Researcher: A proline in a loop of the target, a cytoplasmic protein from bacteria, sits amid the site where this 82-residue minibinder is modelled.

The target sequence is MKNVVLFAFRGDSMCFIHVLLYGIELSESGINIRVVLEGESTKLIPELYNENSPLYNLAQKAIKLNLFEGVCKACSTMMGTIEEAKKRNLNILSDMSGHAGMARFINNGFEVITF

The starting binder is GGIEMTLPLIMAYERAMAGVRTVADALRAERQFAREVRAEIRELAAAGDSPEQRKIVRIARGQYNWIMRYMREQREEIRRRQ

Predicted starting complex, target first:
Amino acid sequence: MKNVVLFAFRGDSMCFIHVLLYGIELSESGINIRVVLEGESTKLIPELYNENSPLYNLAQKAIKLNLFEGVCKACSTMMGTIEEAKKRNLNILSDMSGHAGMARFINNGFEVITF
Amino acid sequence: GGIEMTLPLIMAYERAMAGVRTVADALRAERQFAREVRAEIRELAAAGDSPEQRKIVRIARGQYNWIMRYMREQREEIRRRQ
């Protein structure tokens, strides 16, 4: 089975739409897919749960599919969204000096795609 | 439930924004997006009046308003670069 992890760095909601679309597409194709929020994308966390955001429906589907590996601790702290992430039971990732690392994915045969 | 509007909204946004380079292009894109999406929301509203249908319409309008604000911000960024 192919393993893919999507690391999202950009905080643009309309760009993040594509991260969600690829996550759902790959999951429904039988690929083991995970999504990590890093960098400025961590500012989008409240939009994942806001029905007025165009992210909402796709994000809720991704949540039901268990696609979110987690969110960067340092970056979500900086963007002011870490408490929302904790409230929503998103995994808080800090294995690379407080950031979400890639090494464990690469070591476990994941292809890493960045956005 | 009716048809979810998220993908049609994104597709309408992408169609409208294709090839936008100038402030004039961005204004035309906003008008095209508004025209197409308002028509789709009217059809969605006409499909029924159940509580579920009203919620779907409310969410679609909220997402429409969000994308309109986003498009105006993109137009302002284009203006600043020129």
């Amino acid at each position: 089975m192919k393993n893919v992890v999507l690391f999202a760095f950009r905080g643009d909601s309309m760009c993040f739409i594509h991260v969600l679309l690829y996550g759902i597409e790959l999951s429904e194709s039988g690929i083991n897919i995970r999504v990590v929020l890093e960098g400025e994308s961590t500012k989008l966390i409240p939009e994942l749960y806001n029905e007025n955001s165009p992210l909402y429906n796709l994000a809720q589907k991704a949540i039901k599919l268990n696609l979110f590996e987690g969110v960067c601790k340092a970056c979500s702290t900086m963007m002011g969204t870490i408490e929302e992430a904790k409230k929503r039971n998103l995994n808080i990732l800090s294995d690379m000096s407080g950031h979400a690392g890639m090494a464990r994915f690469i070591n476990n045969g994941f292809e890493v795609i960045t956005f | 439930g009716g048809i979810e509007m998220t993908l049609p909204l994104i597709m309408a946004y992408e169609r409208a924004m294709a090839g936008v380079r100038t402030v004039a292009d961005a204004l035309r894109a906003e008008r095209q997006f508004a025209r197409e999406v308002r028509a789709e929301i009217r059809e969605l509203a006409a499909a029924g009046d159940s509580p579920e249908q009203r919620k779907i319409v409310r969410i679609a309008r909220g997402q429409y308003n969000w994308i309109m604000r986003y498009m105006r911000e993109q137009r302002e960024e284009i203006r600043r670069r020129q």

Modeller: That proline is the target's P54. The binder lays helices 1 and 3 across its loop and the neighbouring target helices. All the structures and binding effects here are computed rather than measured, so they may be mistaken.

Researcher: The binder's E40, in helix 2, has no lasting contact with the target. Does E40Y weaken the interaction?

Modeller: No, it is predicted to tighten, so this mutant becomes the working design. Y40 doesn't engage the target either. However, the binder's I3 now rests against target N57 and K61, and its T6 trades target L58 for P54. Helix 1 may settle differently, but the contacts don't reveal why.

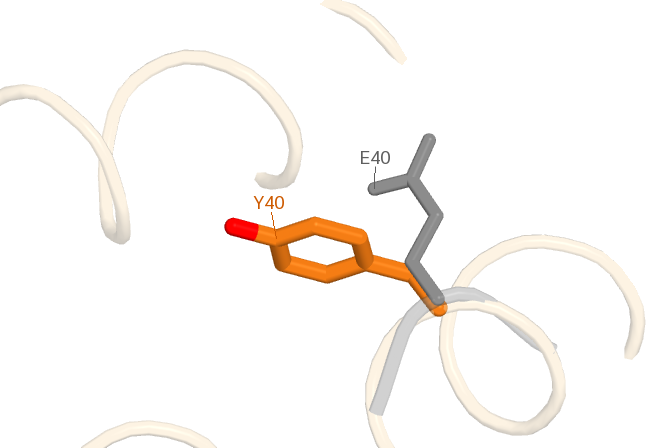
E40Y is shown with the old side chain gray and the new one orange; target residues, blue in these close-ups, are too distant to appear. In every panel, a dashed line is a polar contact in that particular model; some don't hold up in repeat predictions, and the text doesn't count them.

Researcher: I10, in binder helix 1, lies against the target's I17. Is binding impaired by I10Y?

Modeller: Yes, severely, in the prediction. Y10 keeps I17, reaches target M14 and hydrogen-bonds to target H18, while the binder's W66 loses target N52. The ring is probably too bulky here, whatever contacts it adds.

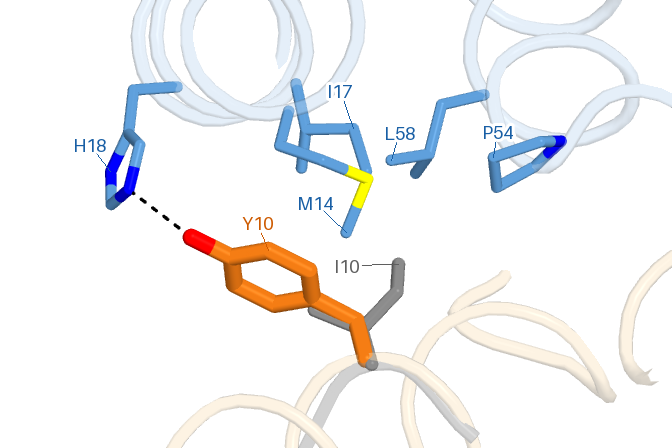
I10Y is shown with target M14, I17, H18, P54 and L58.

Researcher: I59, in binder helix 3, leans on the target's E51. Would one anticipate weaker binding from I59Q than from the working design?

Modeller: No, one would anticipate better binding, and the substitution is carried forward. Q59 still leans on E51 and also hydrogen-bonds to it. An amide likely suits that carboxylate better than a hydrocarbon does.

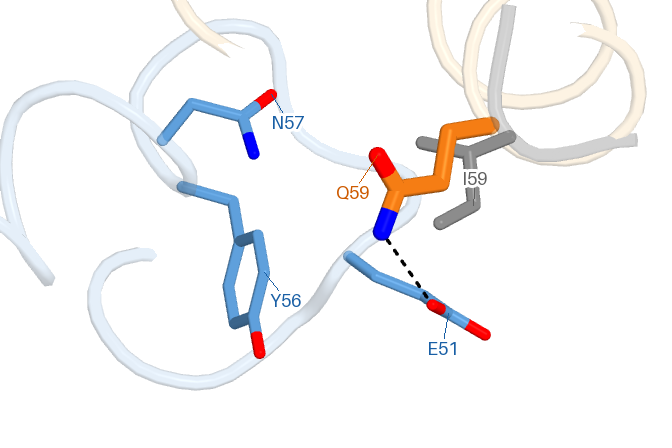
I59Q is shown with target E51, Y56 and N57.

Researcher: G2, at the start of binder helix 1, only grazes target N57. Say whether G2A hurts or helps.

Modeller: It hurts predicted binding, so glycine stays. A2 sits against N57 and makes a backbone hydrogen bond to it, which doesn't explain the decline. Perhaps this end of the helix benefits from glycine's flexibility.

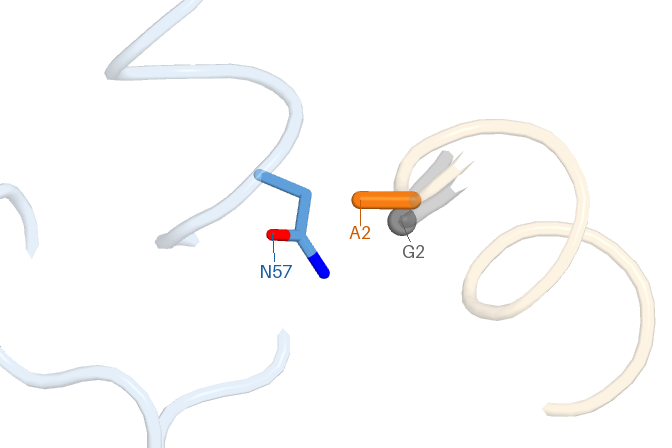
G2A is shown with target N57.

Researcher: W66, in binder helix 3, covers target S13, M14, E47, N52, S53 and P54. Where does W66L land relative to the working design?

Modeller: Below it, as modelled. Leucine retains only S53 and P54. The binder's I67 picks up target M14, and its Y70 moves its hydrogen bond and packing from target D12 to S13. Those adjustments apparently can't replace the broad indole ring.

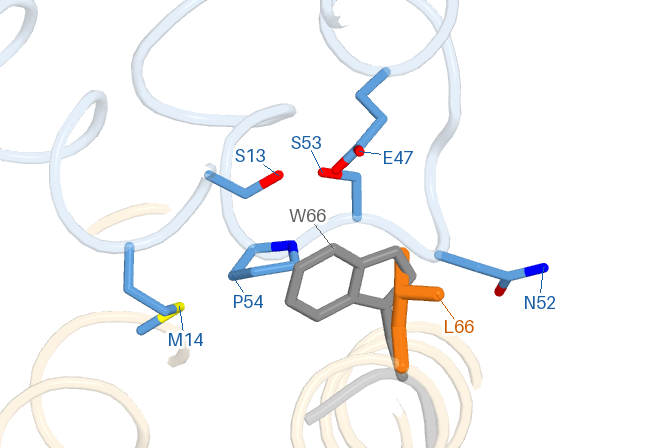
W66L is shown with target S13, M14, E47, N52, S53 and P54.

Researcher: R58, in binder helix 3, just brushes target E51 in the working design. True or false: R58N changes binding very little.

Modeller: True, according to the prediction. N58 has no persistent target contact, which suggests the arginine contributes little. The working design keeps R58.

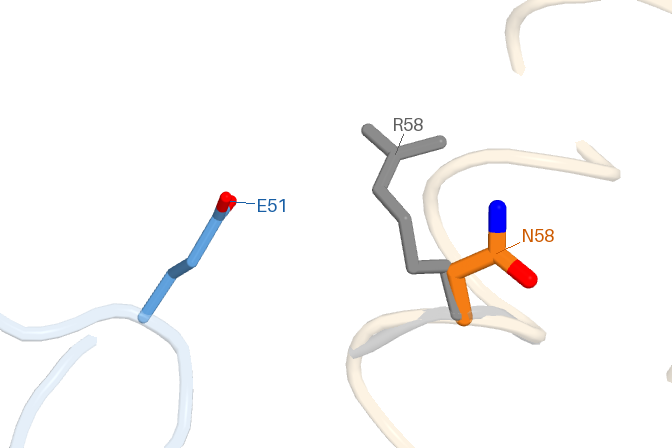
R58N is shown with target E51.

Researcher: G62, also in binder helix 3, makes marginal contact with target N52. Does G62E weaken the interaction?

Modeller: Yes, it is computed to weaken it. E62 presses on N52, but the binder's Q59 stops packing against target E51, and its W66 loses N52. A side chain here may hold the helix away from the loop.

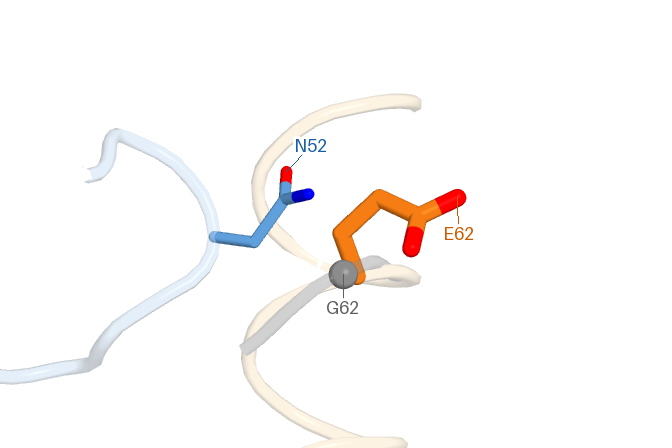
G62E is shown with target N52.

Researcher: Back to the binder's I10, beside target I17. Is binding impaired by I10D?

Modeller: Yes, it is predicted to be greatly impaired. D10 still meets I17, while the binder's T6 loses target P54. Putting a charge against a hydrophobic surface is probably costly. Together with the tyrosine result, this points to a need for a medium-sized nonpolar residue.

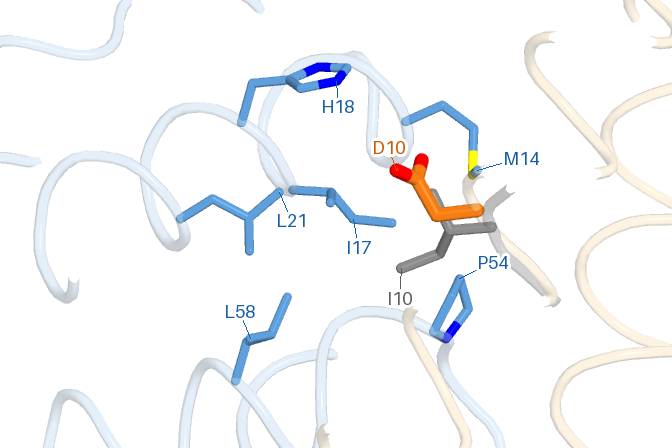
I10D is shown with target M14, I17, H18, L21, P54 and L58.

Researcher: Would one anticipate weaker binding from G62T, again replacing the binder glycine that skims target N52?

Modeller: Yes, much weaker binding is anticipated. T62 contacts N52, and the binder's Q63 no longer does. Its Q59 lets go of target E51 entirely and hydrogen-bonds to target N57 instead. Threonine is uncharged, so crowding is the likelier problem it shares with glutamate.

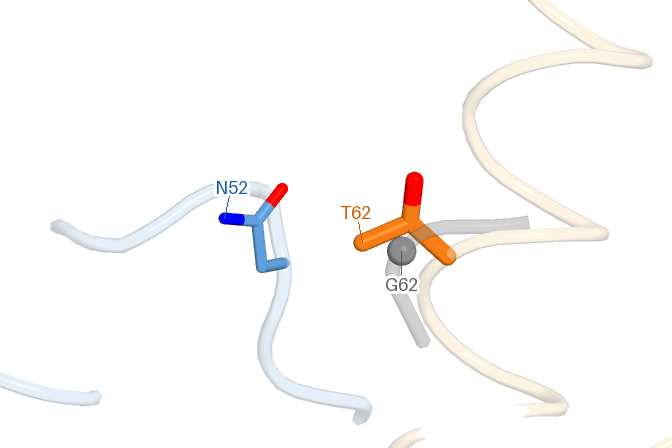
G62T is shown with target N52.

Researcher: P8, in binder helix 1, makes no sustained target contact. Say whether P8Y hurts or helps.

Modeller: It helps predicted binding, and joins E40Y and I59Q in the working design. Y8 stays off the target too, but the binder's I10 gains target M14, and its Q59 adds a hydrogen bond to target N57. Proline lacks the backbone NH that helices rely on, so replacing it may let helix 1 seat better.

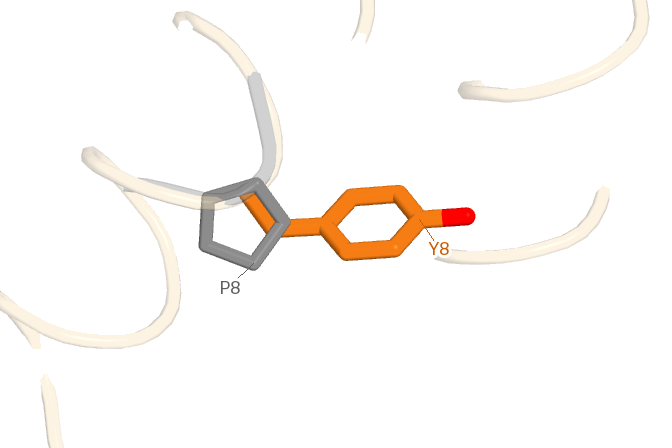
P8Y is shown, with no target residue near enough to draw.

Researcher: Q63, in binder helix 3, hydrogen-bonds to the backbone of target E51 and S53 and lies along N52, S53 and P54. Where does Q63D land relative to the working design?

Modeller: Far below it, in the prediction. D63 keeps only the contact with P54. The binder's Q59 also loses target E51, and its T6 loses P54. Aspartate is shorter and can't donate hydrogen bonds to backbone carbonyls, so the grip on the loop probably comes undone.

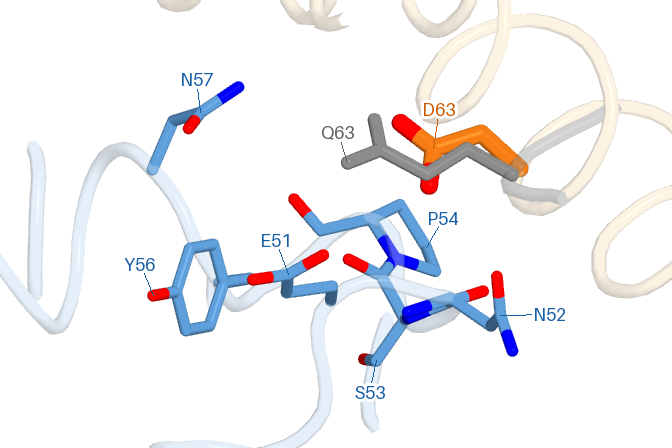
Q63D is shown with target E51, N52, S53, P54, Y56 and N57.

Researcher: The binder's G62 still only skims target N52. True or false: G62V changes binding very little.

Modeller: False; modelled binding deteriorates sharply. V62 contacts N52, but packing is lost between binder Q59 and target E51, binder Q63 and target N52, and binder W66 and target E47. Charged, polar and nonpolar replacements all do worse, which suggests a lack of room. Threonine and valine may suffer most because they branch next to the backbone, which also suits helices poorly.

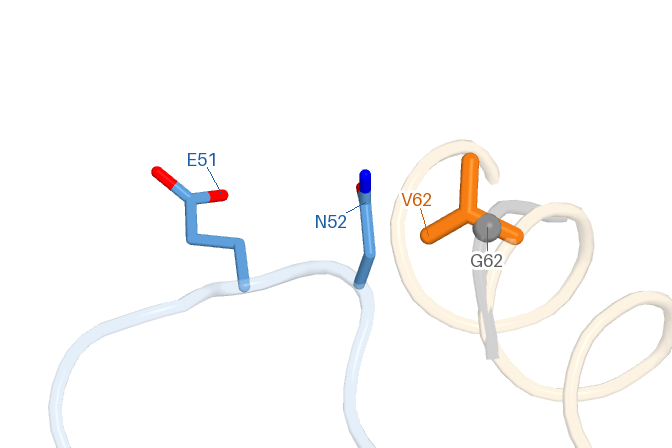
G62V is shown with target E51 and N52.

Researcher: The binder's Q59 now hydrogen-bonds to target E51 and N57 and rests on E51. Does Q59V weaken the interaction?

Modeller: Yes, a weaker interaction is expected. Valine still touches E51 but cannot make those hydrogen bonds. Glutamine outperforms both isoleucine and valine here, so its polar tip is probably what matters.

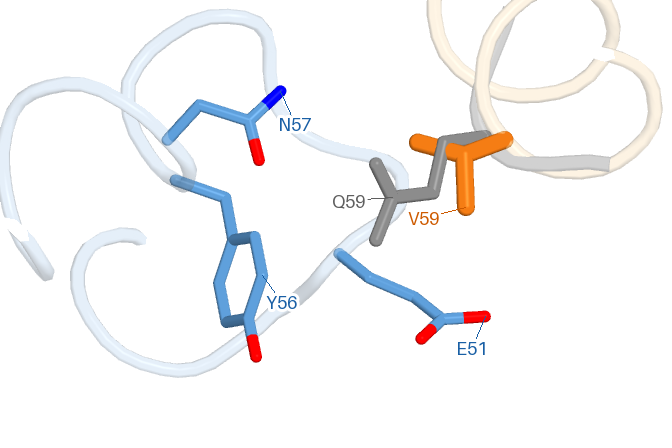
Q59V is shown with target E51, Y56 and N57.

Researcher: K55, in binder helix 3, has only slight contact with target E51. Is binding impaired by K55H?

Modeller: No, it's predicted to be preserved. H55 hydrogen-bonds to E51, while the salt bridge that the binder's R58 makes with E51 in the current working design disappears. One interaction may simply offset the other, and K55 stays.

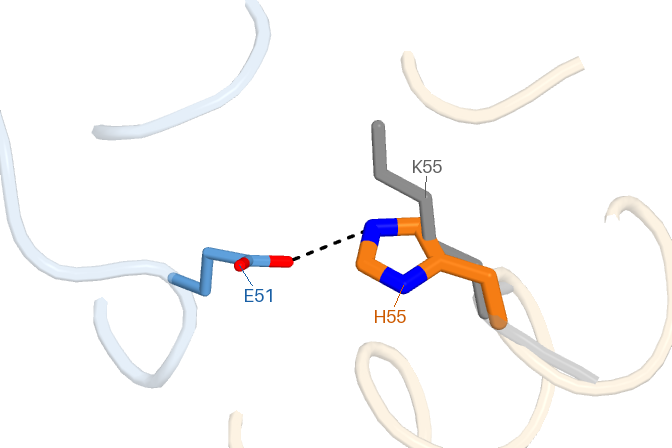
K55H is shown with target E51.

Researcher: Q32, in binder helix 2, has no stable contact with the target. Would one anticipate weaker binding from Q32R?

Modeller: No, comparable binding is anticipated. R32 doesn't engage the target either, so its charge presumably has little to act on. The working design is unchanged.

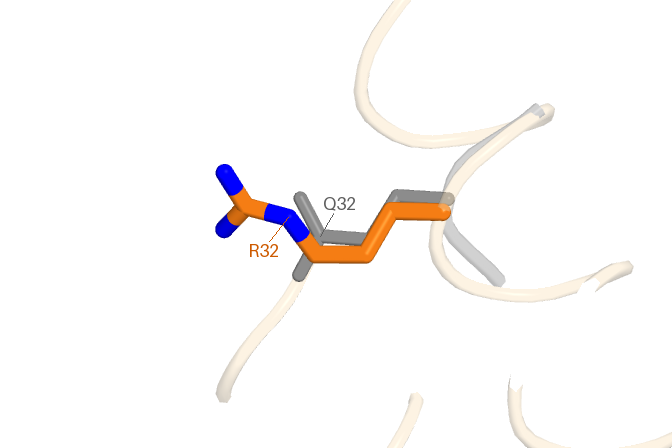
Q32R is shown, with no target residue within drawing range.

Researcher: E14, in binder helix 1, now only grazes target H18. Say whether E14R hurts or helps.

Modeller: Neither, as computed, and it isn't adopted. R14 grazes H18 just as lightly, and the binder's I67 gains target M14. Tolerating a charge reversal suggests this contact is peripheral.

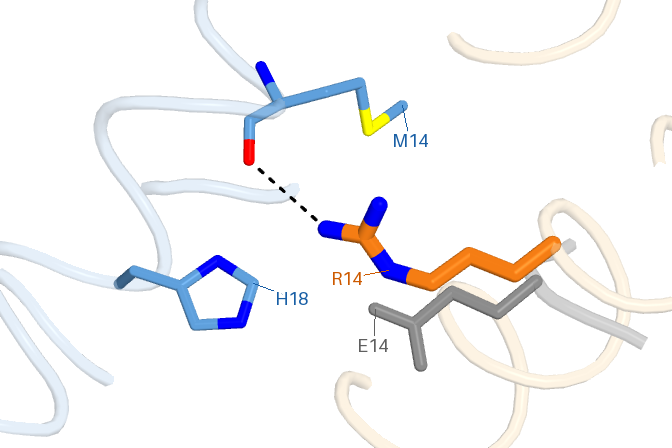
E14R is shown with target M14 and H18.

Researcher: E73, in binder helix 3, forms no regular target contact. Where does E73R land relative to the working design?

Modeller: On par in predicted binding, so E73 remains. R73 finds no lasting partner on the target either, which probably explains the indifference.

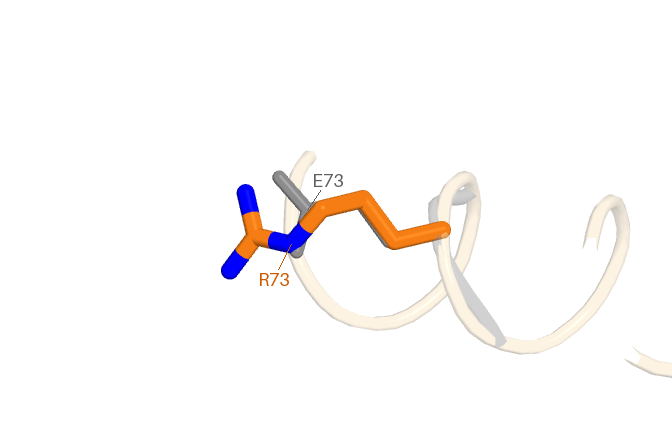
E73R is shown, with no target residue close enough to include.

Researcher: Which design comes out best overall?

Modeller: The one carrying P8Y/E40Y/I59Q. It is predicted to bind far better than the starting binder, and its interface is modelled with confidence.

Its sequence is GGIEMTLYLIMAYERAMAGVRTVADALRAERQFAREVRAYIRELAAAGDSPEQRKIVRQARGQYNWIMRYMREQREEIRRRQ

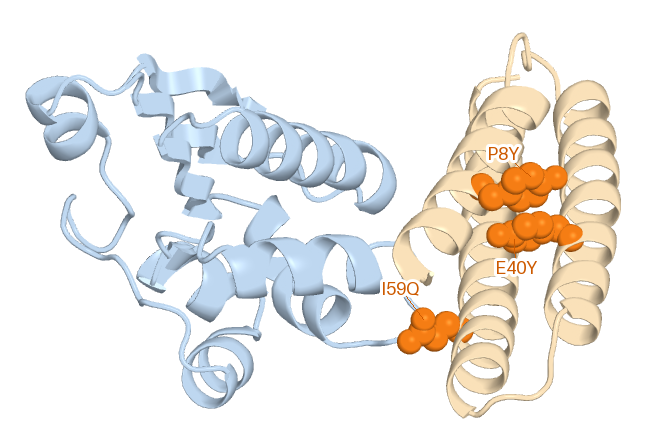
The final complex is shown with the target pale blue, the binder pale orange and the side chains that differ from the start as orange spheres.

Researcher: So what does this target want from a binder?

Modeller: The predictions favor a helix fitted closely against the target's loop from E51 to P54. On the binder, that means glutamine at 63 to hydrogen-bond with the loop's backbone, glutamine at 59 for E51 and N57, a broad aromatic like tryptophan at 66, and glycine at 62 to leave room. In helix 1 they favor a medium-sized hydrophobic residue at 10, against target M14 and I17, and glycine over alanine at 2. Tyrosines at 8 and 40 appear to help indirectly.

The binder's I3, T6, Y13, I67 and Y70 also line the modelled interface, but no mutant tests them. The charge changes at 14, 32, 55, 58 and 73 make little predicted difference. The predictions argue against bulk or negative charge at 10, a side chain at 62, a purely nonpolar residue at 59, a short acid at 63 and a smaller residue at 66. They also caution against judging a substitution by its own new contacts, since those can come at the expense of its neighbours' fit.